Scientist: The target is a bacterial retroviral-like aspartic protease, with this sequence: MGILVKQVVLRGDKGQVELDGMFDTGATYSVIRKDIAEQIATVIPLDEPITLRTAERGRQLTVTHRVVLTIWLNGYRLSDEFLVLEELSRPVLIGAATMQKWRIRLDMANEEVIVDPTATELWLL

The starting binder is a nanobody, numbered sequentially along its chain: QVQLQESGGGLVQAGGSLRLSCAASGSISSKALITWYRQAPGKQREWVATMISEDDINYASSVEGRFTLSRDNAKNTVYLQMNSLKPEDTAVYYCNLLQNGQFYWGQGTQVTVSS

A model of the two together, with the target as the first chain:
């Protein structure tokens, strides 16, 4: 389990922003705070709410919306959906599902976020 | 629709301070995302800081603790206070505003830090 903070550019259909992205292997899904999401992307209702468990025991959050974002990280163009939260202590959190999709690894010893270059080779077969 | 103009740059000795201003021709939304970038000759543009709200400001690690971003809504102006300046802070500084689905850029102000 690890957490690293690295600068990313987040780009949606309405704009983009550069800020620190928190990469957290303990989080299942990527999440973004509502104030940012609304400025850079069209906010999309989920067909059904998603309940997230938090580290605070007994506490749950219900998520009803998402955005789709491009993530620029270390010169690589990645993408995923981000669940929209109204309250979040960090502006954005990149979770395990996004990291698995793009084969992103956290090198804790060197404090680096590593993108597998072959994960960005896209094929239609 | 909104025009941005940076000012306050200039020549300063290492260890000195400058305050940059970014004046908007119209109102700056309370929900606007405000970003400063800088670009040194021959280098890629570098992110400096983003104000998400007056209480939530993200700084690049190279400037954190030395630079402070603030805004004055009555004057439609954003400020970047730069303290403990170093020669590597030499660059053209640009402010950027994202509001109502539109980007606005200033023309930049030169900051030169001599050793």
């Amino acid at each position: 389990m690890g957490i690293l903070v690295k600068q990313v550019v987040l780009r949606g259909d309405k704009g983009q922003v550069e800020l620190d992205g928190m990469f957290d292997t303990g989080a299942t899904y990527s999440v973004i705070r509502k104030d940012i999401a609304e400025q850079i992307a069209t906010v999309i209702p989920l067909d059904e709410p998603i309940t997230l468990r938090t580290a605070e025991r007994g506490r749950q959050l219900t998520v009803t919306h998402r955005v789709v974002l491009t993530i620029w990280l270390n010169g690589y163009r990645l993408s995923d959906e981000f669940l929209v939260l109204e309250e979040l202590s960090r502006p954005v959190l990149i979770g395990a599902a996004t990291m698995q999709k793009w084969r992103i690894r956290l090198d804790m010893a060197n404090e680096e976020v590593i993108v597998d270059p072959t994960a960005t080779e896209l094929w239609l077969l | 629709q909104v025009q941005l103009q940076e000012s306050g740059g200039g020549l300063v000795q290492a260890g000195g301070s400058l305050r940059l201003s970014c004046a908007a021709s119209g109102s700056i939304s309370s929900k606007a995302l405000i970003t400063w970038y800088r670009q040194a000759p021959g280098k890629q543009r570098e992110w400096v800081a983003t104000m998400i709200s007056e209480d939530d400001i993200n700084y690049a690690s190279s400037v954190e603790g030395r630079f402070t971003l603030s805004r004055d809504n009555a004057k439609n102006t954003v400020y970047l206070q730069m303290n403990s300046l170093k020669p590597e802070d030499t660059a053209v500084y640009y402010c950027n505003l994202l509001q109502n689905g539109q980007f606005y850029w200033g023309q930049g102000t030169q900051v030169t830090v001599s050793s």

What is the site like?

Colleague: On the target, it takes in strand residues Gln7, Gly15 through Asp20 and Arg33, helix residues Asp35, Ile36, Gln39 and Ile40, and loop residues Lys14 and Pro91. Every structure and binding change here comes from a computer model, with nothing measured.

Scientist: The starting nanobody has no reliable pose, so its CDR3 residue Phe103 has no known partners. If Phe103Thr were the only difference, would predicted binding stay the same?

Colleague: No, it would rise greatly, and this mutant becomes the current lead. Thr103 has no persistent contact with the target, so contacts don't explain the gain. The effect may be indirect, through how CDR3 sits.

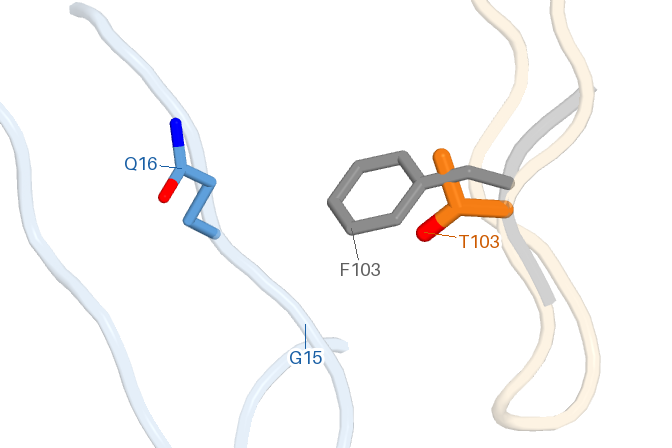
Phe103Thr near target Gly15 and Gln16, with the old side chain gray, the new one orange and target residues blue. These views use one predicted model apiece and draw its polar contacts as dashes; the description keeps to bonds found in a majority of the models.

Scientist: In CDR2, Asn58 rests against target Leu19 and Asp20 and hydrogen-bonds to the Asp20 backbone. Does Asn58Tyr hurt or help?

Colleague: It helps predicted binding and is carried forward. Tyr58 lies against target Pro91, which binder Ile52 stops touching, and binder Asp56 now sits near the like-charged target Asp35. Aromatic rings pair well with proline, which may outweigh the lost hydrogen bond.

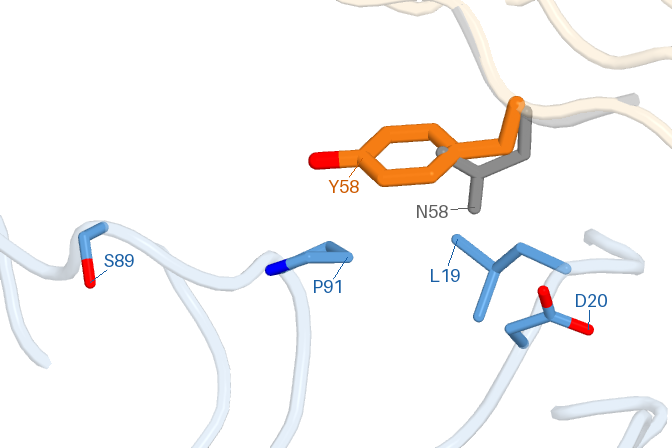
Asn58Tyr with target Leu19, Asp20, Ser89 and Pro91.

Scientist: Leu98 in CDR3 sits against target Gly15. Is the binder improved by Leu98Trp?

Colleague: It appears not; predicted binding worsens. The nanobody adopts a different pose, with Trp98 against target Thr28, Tyr29 and Ala97 and hydrogen-bonded to Tyr29. The large ring may not fit where leucine does.

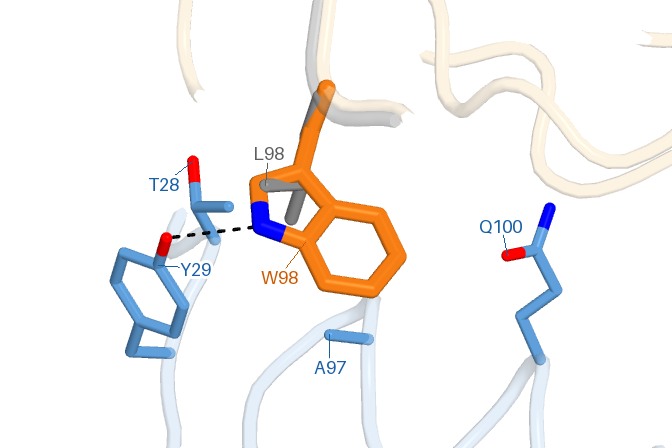
Leu98Trp with target Thr28, Tyr29, Ala97 and Gln100, the old binder overlaid on the new pose.

Scientist: Asn100 in CDR3 only grazes target Gln39. True or false: the Asn100Gly mutant is predicted to bind less tightly than the current lead.

Colleague: True, by a wide margin, and the model finds no dependable pose. So slight a contact hardly explains that. Glycine may make the loop too flexible.

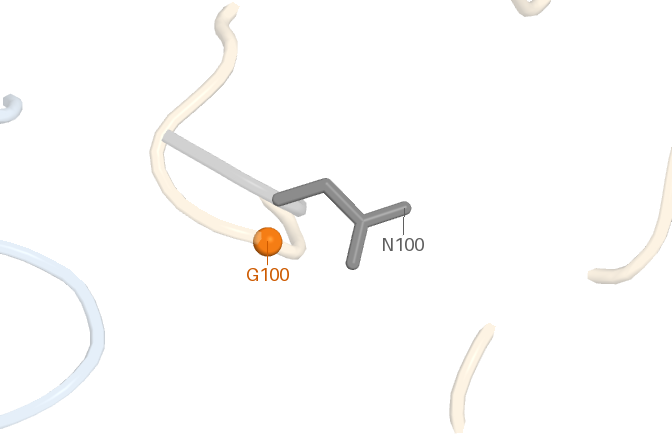
Asn100Gly, with no target residue close enough to draw.

Scientist: Leu33 in CDR1 touches target Val17 and Gln39. Asp56 in CDR2 forms a salt bridge with target Arg33, close to Asp35. With Leu33Ile+Asp56Glu, would predicted binding be unchanged?

Colleague: No, it would increase, and this is now the current lead. Both residues keep their partners. Around them, binder Lys31 gains a backbone hydrogen bond to target Gln39, binder Tyr37 settles against target Glu18, and binder Tyr58 against target Leu19. Binder Trp47 loses a hydrogen bond to the Glu18 backbone. The new shapes may seat the nanobody more snugly, but neither change can be credited separately.

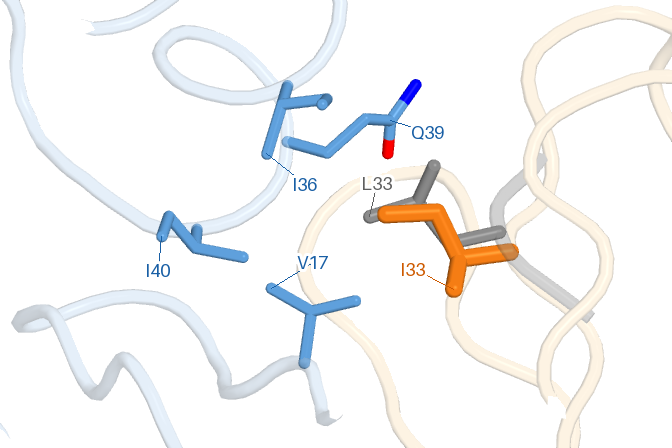
Leu33Ile with target Val17, Ile36, Gln39 and Ile40.

Scientist: Ile52 in CDR2 leans on target Ile36, while Tyr58 now covers target Leu19, Asp20 and Pro91. Does Ile52Met+Tyr58Leu help or hurt?

Colleague: It hurts badly in the prediction, leaving no convincing pose. Both replacements are hydrophobic, so shape may matter: methionine is more flexible than isoleucine, and leucine lacks a flat ring. Either could be responsible.

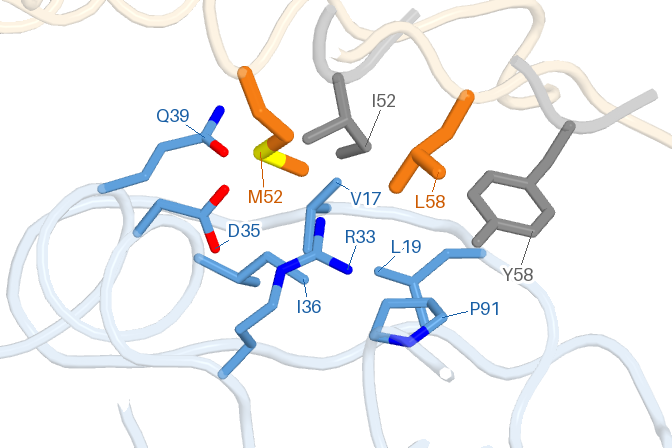
Ile52Met+Tyr58Leu with target Val17, Leu19, Arg33, Asp35, Ile36, Gln39 and Pro91.

Scientist: Does Tyr58Asp, at that same contact with target Leu19, Asp20 and Pro91, improve the binder?

Colleague: It appears not; predicted binding falls sharply and the pose becomes uncertain. Aspartate gives up the ring and would bring a negative charge near target Asp20, both plausible costs.

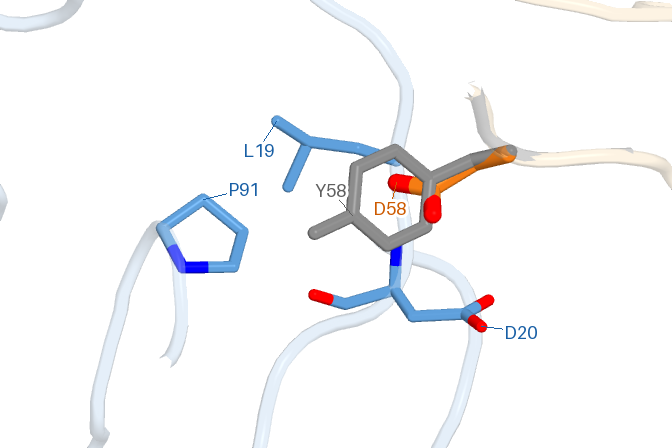
Tyr58Asp overlaid on the lead's pose, with target Leu19, Asp20 and Pro91.

Scientist: Ser53 in CDR2 has no lasting contact with the target. True or false: Ser53Asn weakens predicted binding.

Colleague: False; it comes out roughly equal, so the lead keeps serine. Asn53 finds no regular partner either, which probably explains why the swap matters so little.

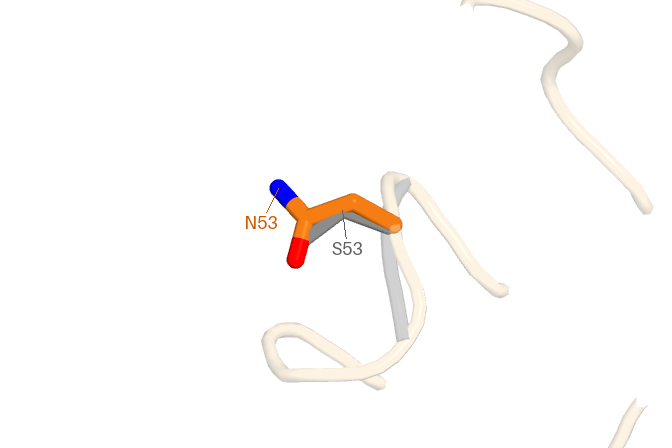
Ser53Asn, with no target residue within drawing range.

Scientist: Take Ile52 again, on target Ile36, and Tyr58, on target Leu19, Asp20 and Pro91. Would Ile52Val+Tyr58Pro leave predicted binding as it is?

Colleague: No, it would drop steeply, with no trustworthy pose. Valine has less reach, while proline removes the aromatic ring and may distort the backbone. Their effects can't be separated here.

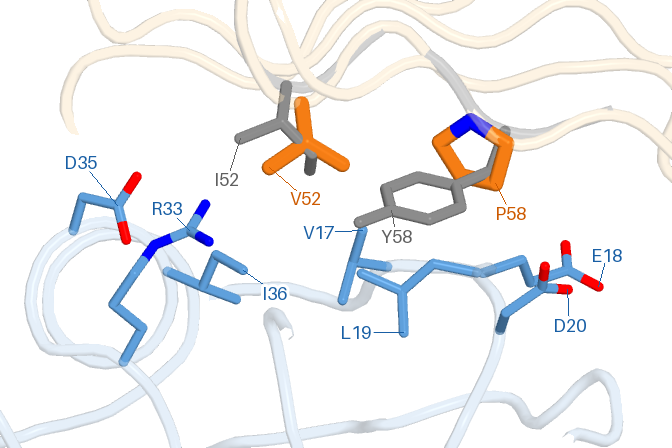
Ile52Val+Tyr58Pro overlaid on the lead's pose, with target Val17, Glu18, Leu19, Asp20, Arg33, Asp35 and Ile36.

Scientist: Tyr58Asn puts the original residue back in place of the ring on target Leu19, Asp20 and Pro91. Does that hurt or help?

Colleague: It hurts predicted binding greatly, and no clear pose emerges. Asparagine is uncharged, so losing the tyrosine seems costly even without repulsion from target Asp20.

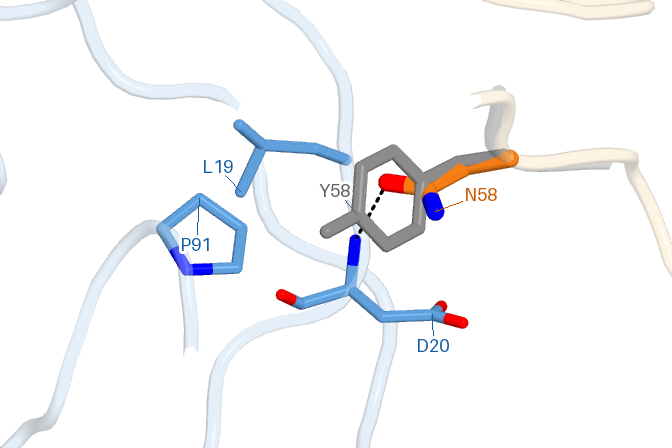
Tyr58Asn with target Leu19, Asp20 and Pro91.

Scientist: Gly101 in CDR3 just brushes target Lys14. Is Gly101Ser an improvement?

Colleague: It appears not; predicted binding is about the same, and glycine stays. Ser101 rests on target Lys14 and hydrogen-bonds to the backbones of target Glu38 and Gln39. Binder Trp47 and Asn100 also gain hydrogen bonds, and binder Glu56 is no longer close to target Asp35. But binder Tyr37 loses its packing on target Glu18, and binder Leu98 on target Gly15. The gains and losses may cancel.

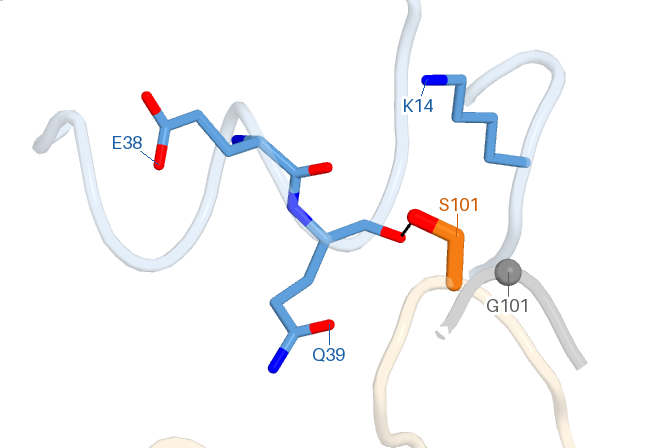
Gly101Ser with target Lys14, Glu38 and Gln39.

Scientist: Glu56 pairs with target Arg33 near Asp35, and Tyr58 spans target Leu19, Asp20 and Pro91. True or false: Glu56Asp+Tyr58Asn is predicted to bind less tightly than the current lead.

Colleague: True, much less tightly. Asp56 keeps the salt bridge and avoids Asp35, but Asn58 only skims tyrosine's three partners. Binder Ile33 shifts from target Val17 to Ile36, and binder Ile52 reaches target Pro91. Since Tyr58Asn alone is also very costly, the missing ring is the likely cause.

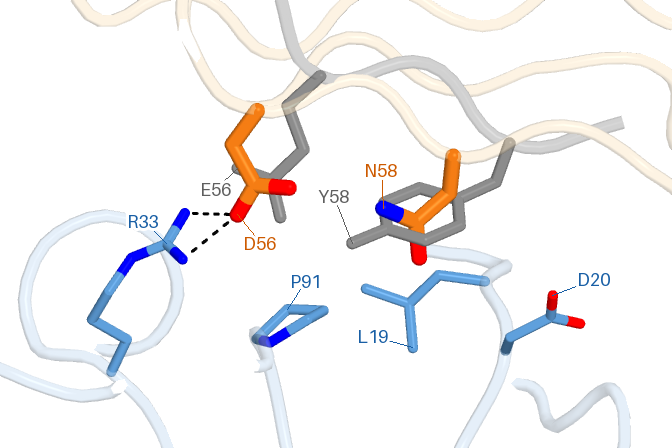
Glu56Asp+Tyr58Asn with target Leu19, Asp20, Arg33 and Pro91.

Scientist: Leu98 touches target Gly15, and Gly101 lightly meets target Lys14. Would predicted binding hold steady with Leu98Phe+Gly101Leu?

Colleague: No, it would decrease a great deal, and the model can't place the nanobody with confidence. Both changes add bulk to CDR3 and may crowd it against the target, though neither is tested alone.

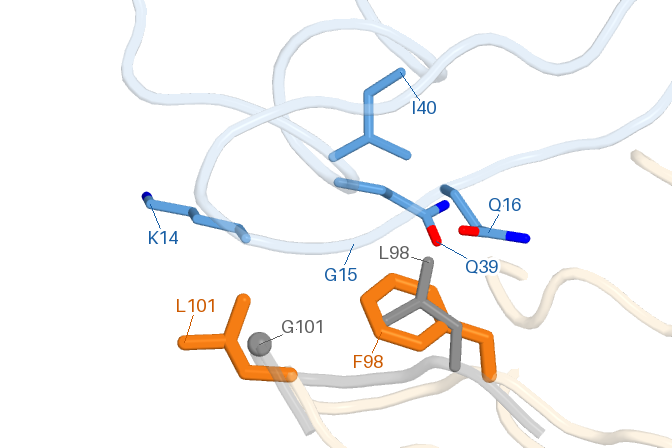
Leu98Phe+Gly101Leu with target Lys14, Gly15, Gln16, Gln39 and Ile40.

Scientist: Back to Asn100 and its faint contact with target Gln39. Does Asn100Ser help or hurt?

Colleague: Neither, in the prediction, so the lead is unchanged. Ser100 grazes Gln39 just as lightly, though binder Tyr37 stops packing against target Glu18. Serine may restrain the loop in a way glycine cannot.

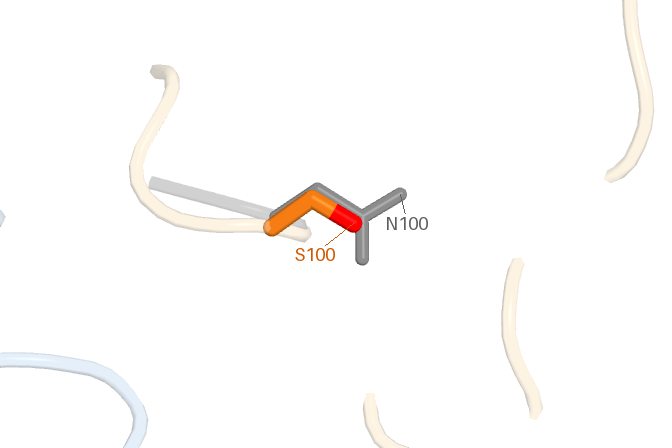
Asn100Ser, with no target residue near enough to show.

Scientist: With Tyr58 on target Leu19, Asp20 and Pro91, and Asn100 at the edge of target Gln39, does Tyr58Val+Asn100Thr make a better binder?

Colleague: It appears not; predicted binding is far weaker, with no settled pose. Valine is probably too short to cover tyrosine's patch, but the threonine may contribute too.

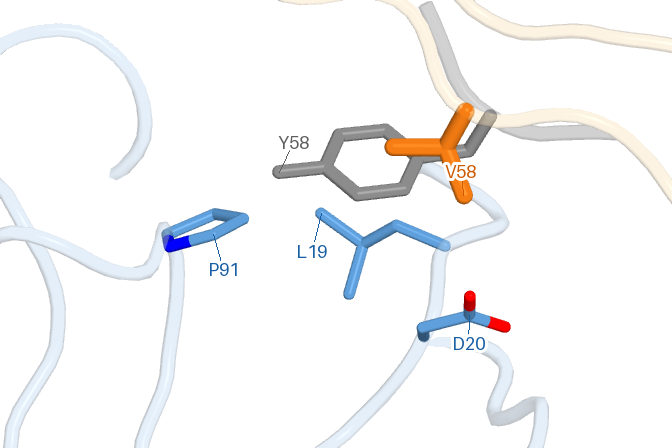
Tyr58Val with target Leu19, Asp20 and Pro91.

Scientist: Lys31 in CDR1 hydrogen-bonds through its backbone to target Gln39, and Tyr58 has its usual three partners. True or false: Lys31Thr+Tyr58Arg lowers predicted binding.

Colleague: True, and greatly; no reliable pose remains. Arginine might in principle pair with target Asp20, but nothing here suggests that this replaces the ring. Threonine could still make a backbone bond, so I suspect position 58, although the two changes aren't separated.

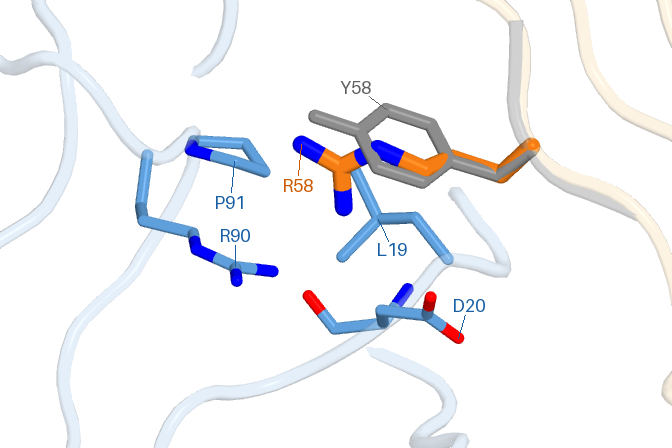
Tyr58Arg overlaid on the lead's pose, with target Leu19, Asp20, Arg90 and Pro91.

Scientist: If Leu98Thr, at the contact with target Gly15, were the only difference from the current lead, would predicted binding be the same?

Colleague: No, it would decrease. Thr98 makes only glancing contact with target Gly15, Gln16 and Gln39. Binder Lys31 loses its bond to Gln39, and binder Tyr37 loses both its hydrogen bond and its packing with target Glu18. The smaller, more polar side chain seems to fill the space poorly and loosen other contacts.

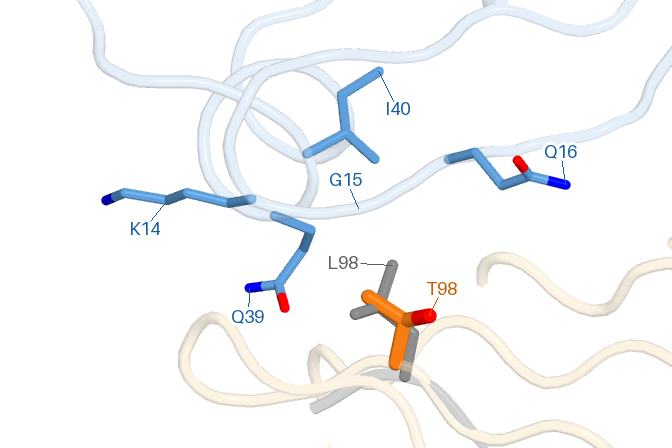
Leu98Thr with target Lys14, Gly15, Gln16, Gln39 and Ile40.

Scientist: And does Leu98Asp, again facing target Gly15, hurt or help?

Colleague: It hurts predicted binding severely, and the pose is no longer well defined. Glycine offers no side chain to pair with a charge, so aspartate would probably shed water for little return.

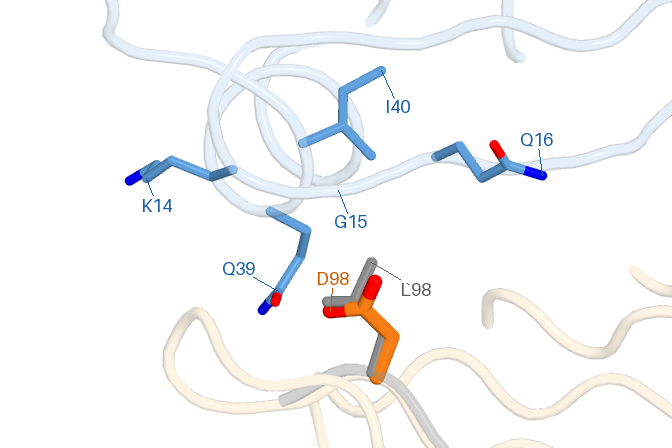
Leu98Asp overlaid on the lead's pose, with target Lys14, Gly15, Gln16, Gln39 and Ile40.

Scientist: Ile52 rests on target Ile36. Is the binder improved by Ile52Glu?

Colleague: It appears not; predicted binding is much worse, without a credible pose. Glutamate would put a charge against a hydrophobic side chain and near the acidic target Asp35, and either could be unfavorable.

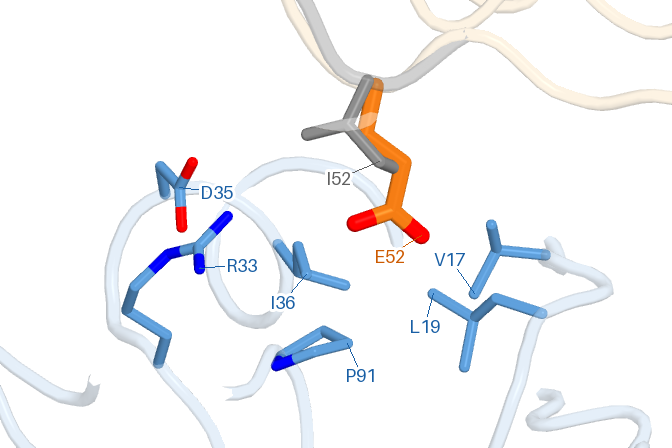
Ile52Glu overlaid on the lead's pose, with target Val17, Leu19, Arg33, Asp35, Ile36 and Pro91.

Scientist: Which design comes out best overall?

Colleague: The one carrying Leu33Ile+Asp56Glu+Asn58Tyr+Phe103Thr. It is predicted to bind far better than the start, though its modelled interface is only moderately certain. Its sequence is: QVQLQESGGGLVQAGGSLRLSCAASGSISSKAIITWYRQAPGKQREWVATMISEDEIYYASSVEGRFTLSRDNAKNTVYLQMNSLKPEDTAVYYCNLLQNGQTYWGQGTQVTVSS

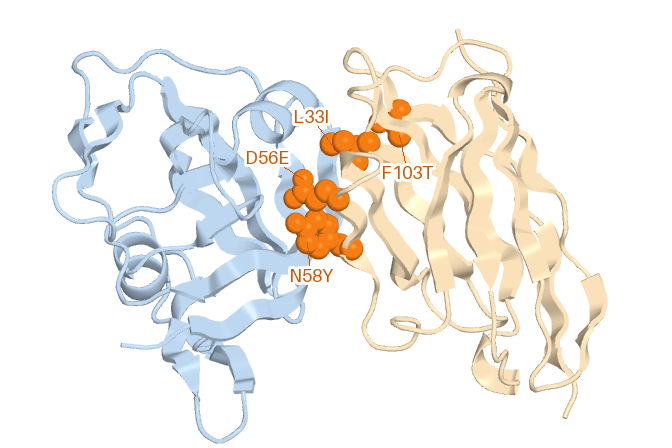
The whole final complex, with the target pale blue, the binder pale orange and side chains that differ from the start as orange spheres.

Scientist: So what does this target want from a binder?

Colleague: The predictions favor tyrosine at binder position 58, lying across target Leu19, Asp20 and Pro91, although no other aromatic residue is tested there. They also favor medium-sized hydrophobic side chains: Ile33 on target Val17 and Gln39, Ile52 on target Ile36, and Leu98 on target Gly15. An acidic residue at binder position 56 pairs with target Arg33.

The nanobody's framework takes part too, with Tyr37 on target Glu18 and Trp47 against target Gln7, Glu18 and Leu19. Binder Thr50 hydrogen-bonds to the Glu18 backbone, and the backbone of binder Lys31 to target Gln39. Threonine is preferred to phenylalanine at binder position 103, despite making no steady contact.

On the binder, asparagine at 53 and serine at 100 or 101 are tolerated without predicted gain. The predictions argue against removing the ring at 58, placing an acid at 52 or 98, making 98 much bulkier or smaller and polar, and putting glycine at 100.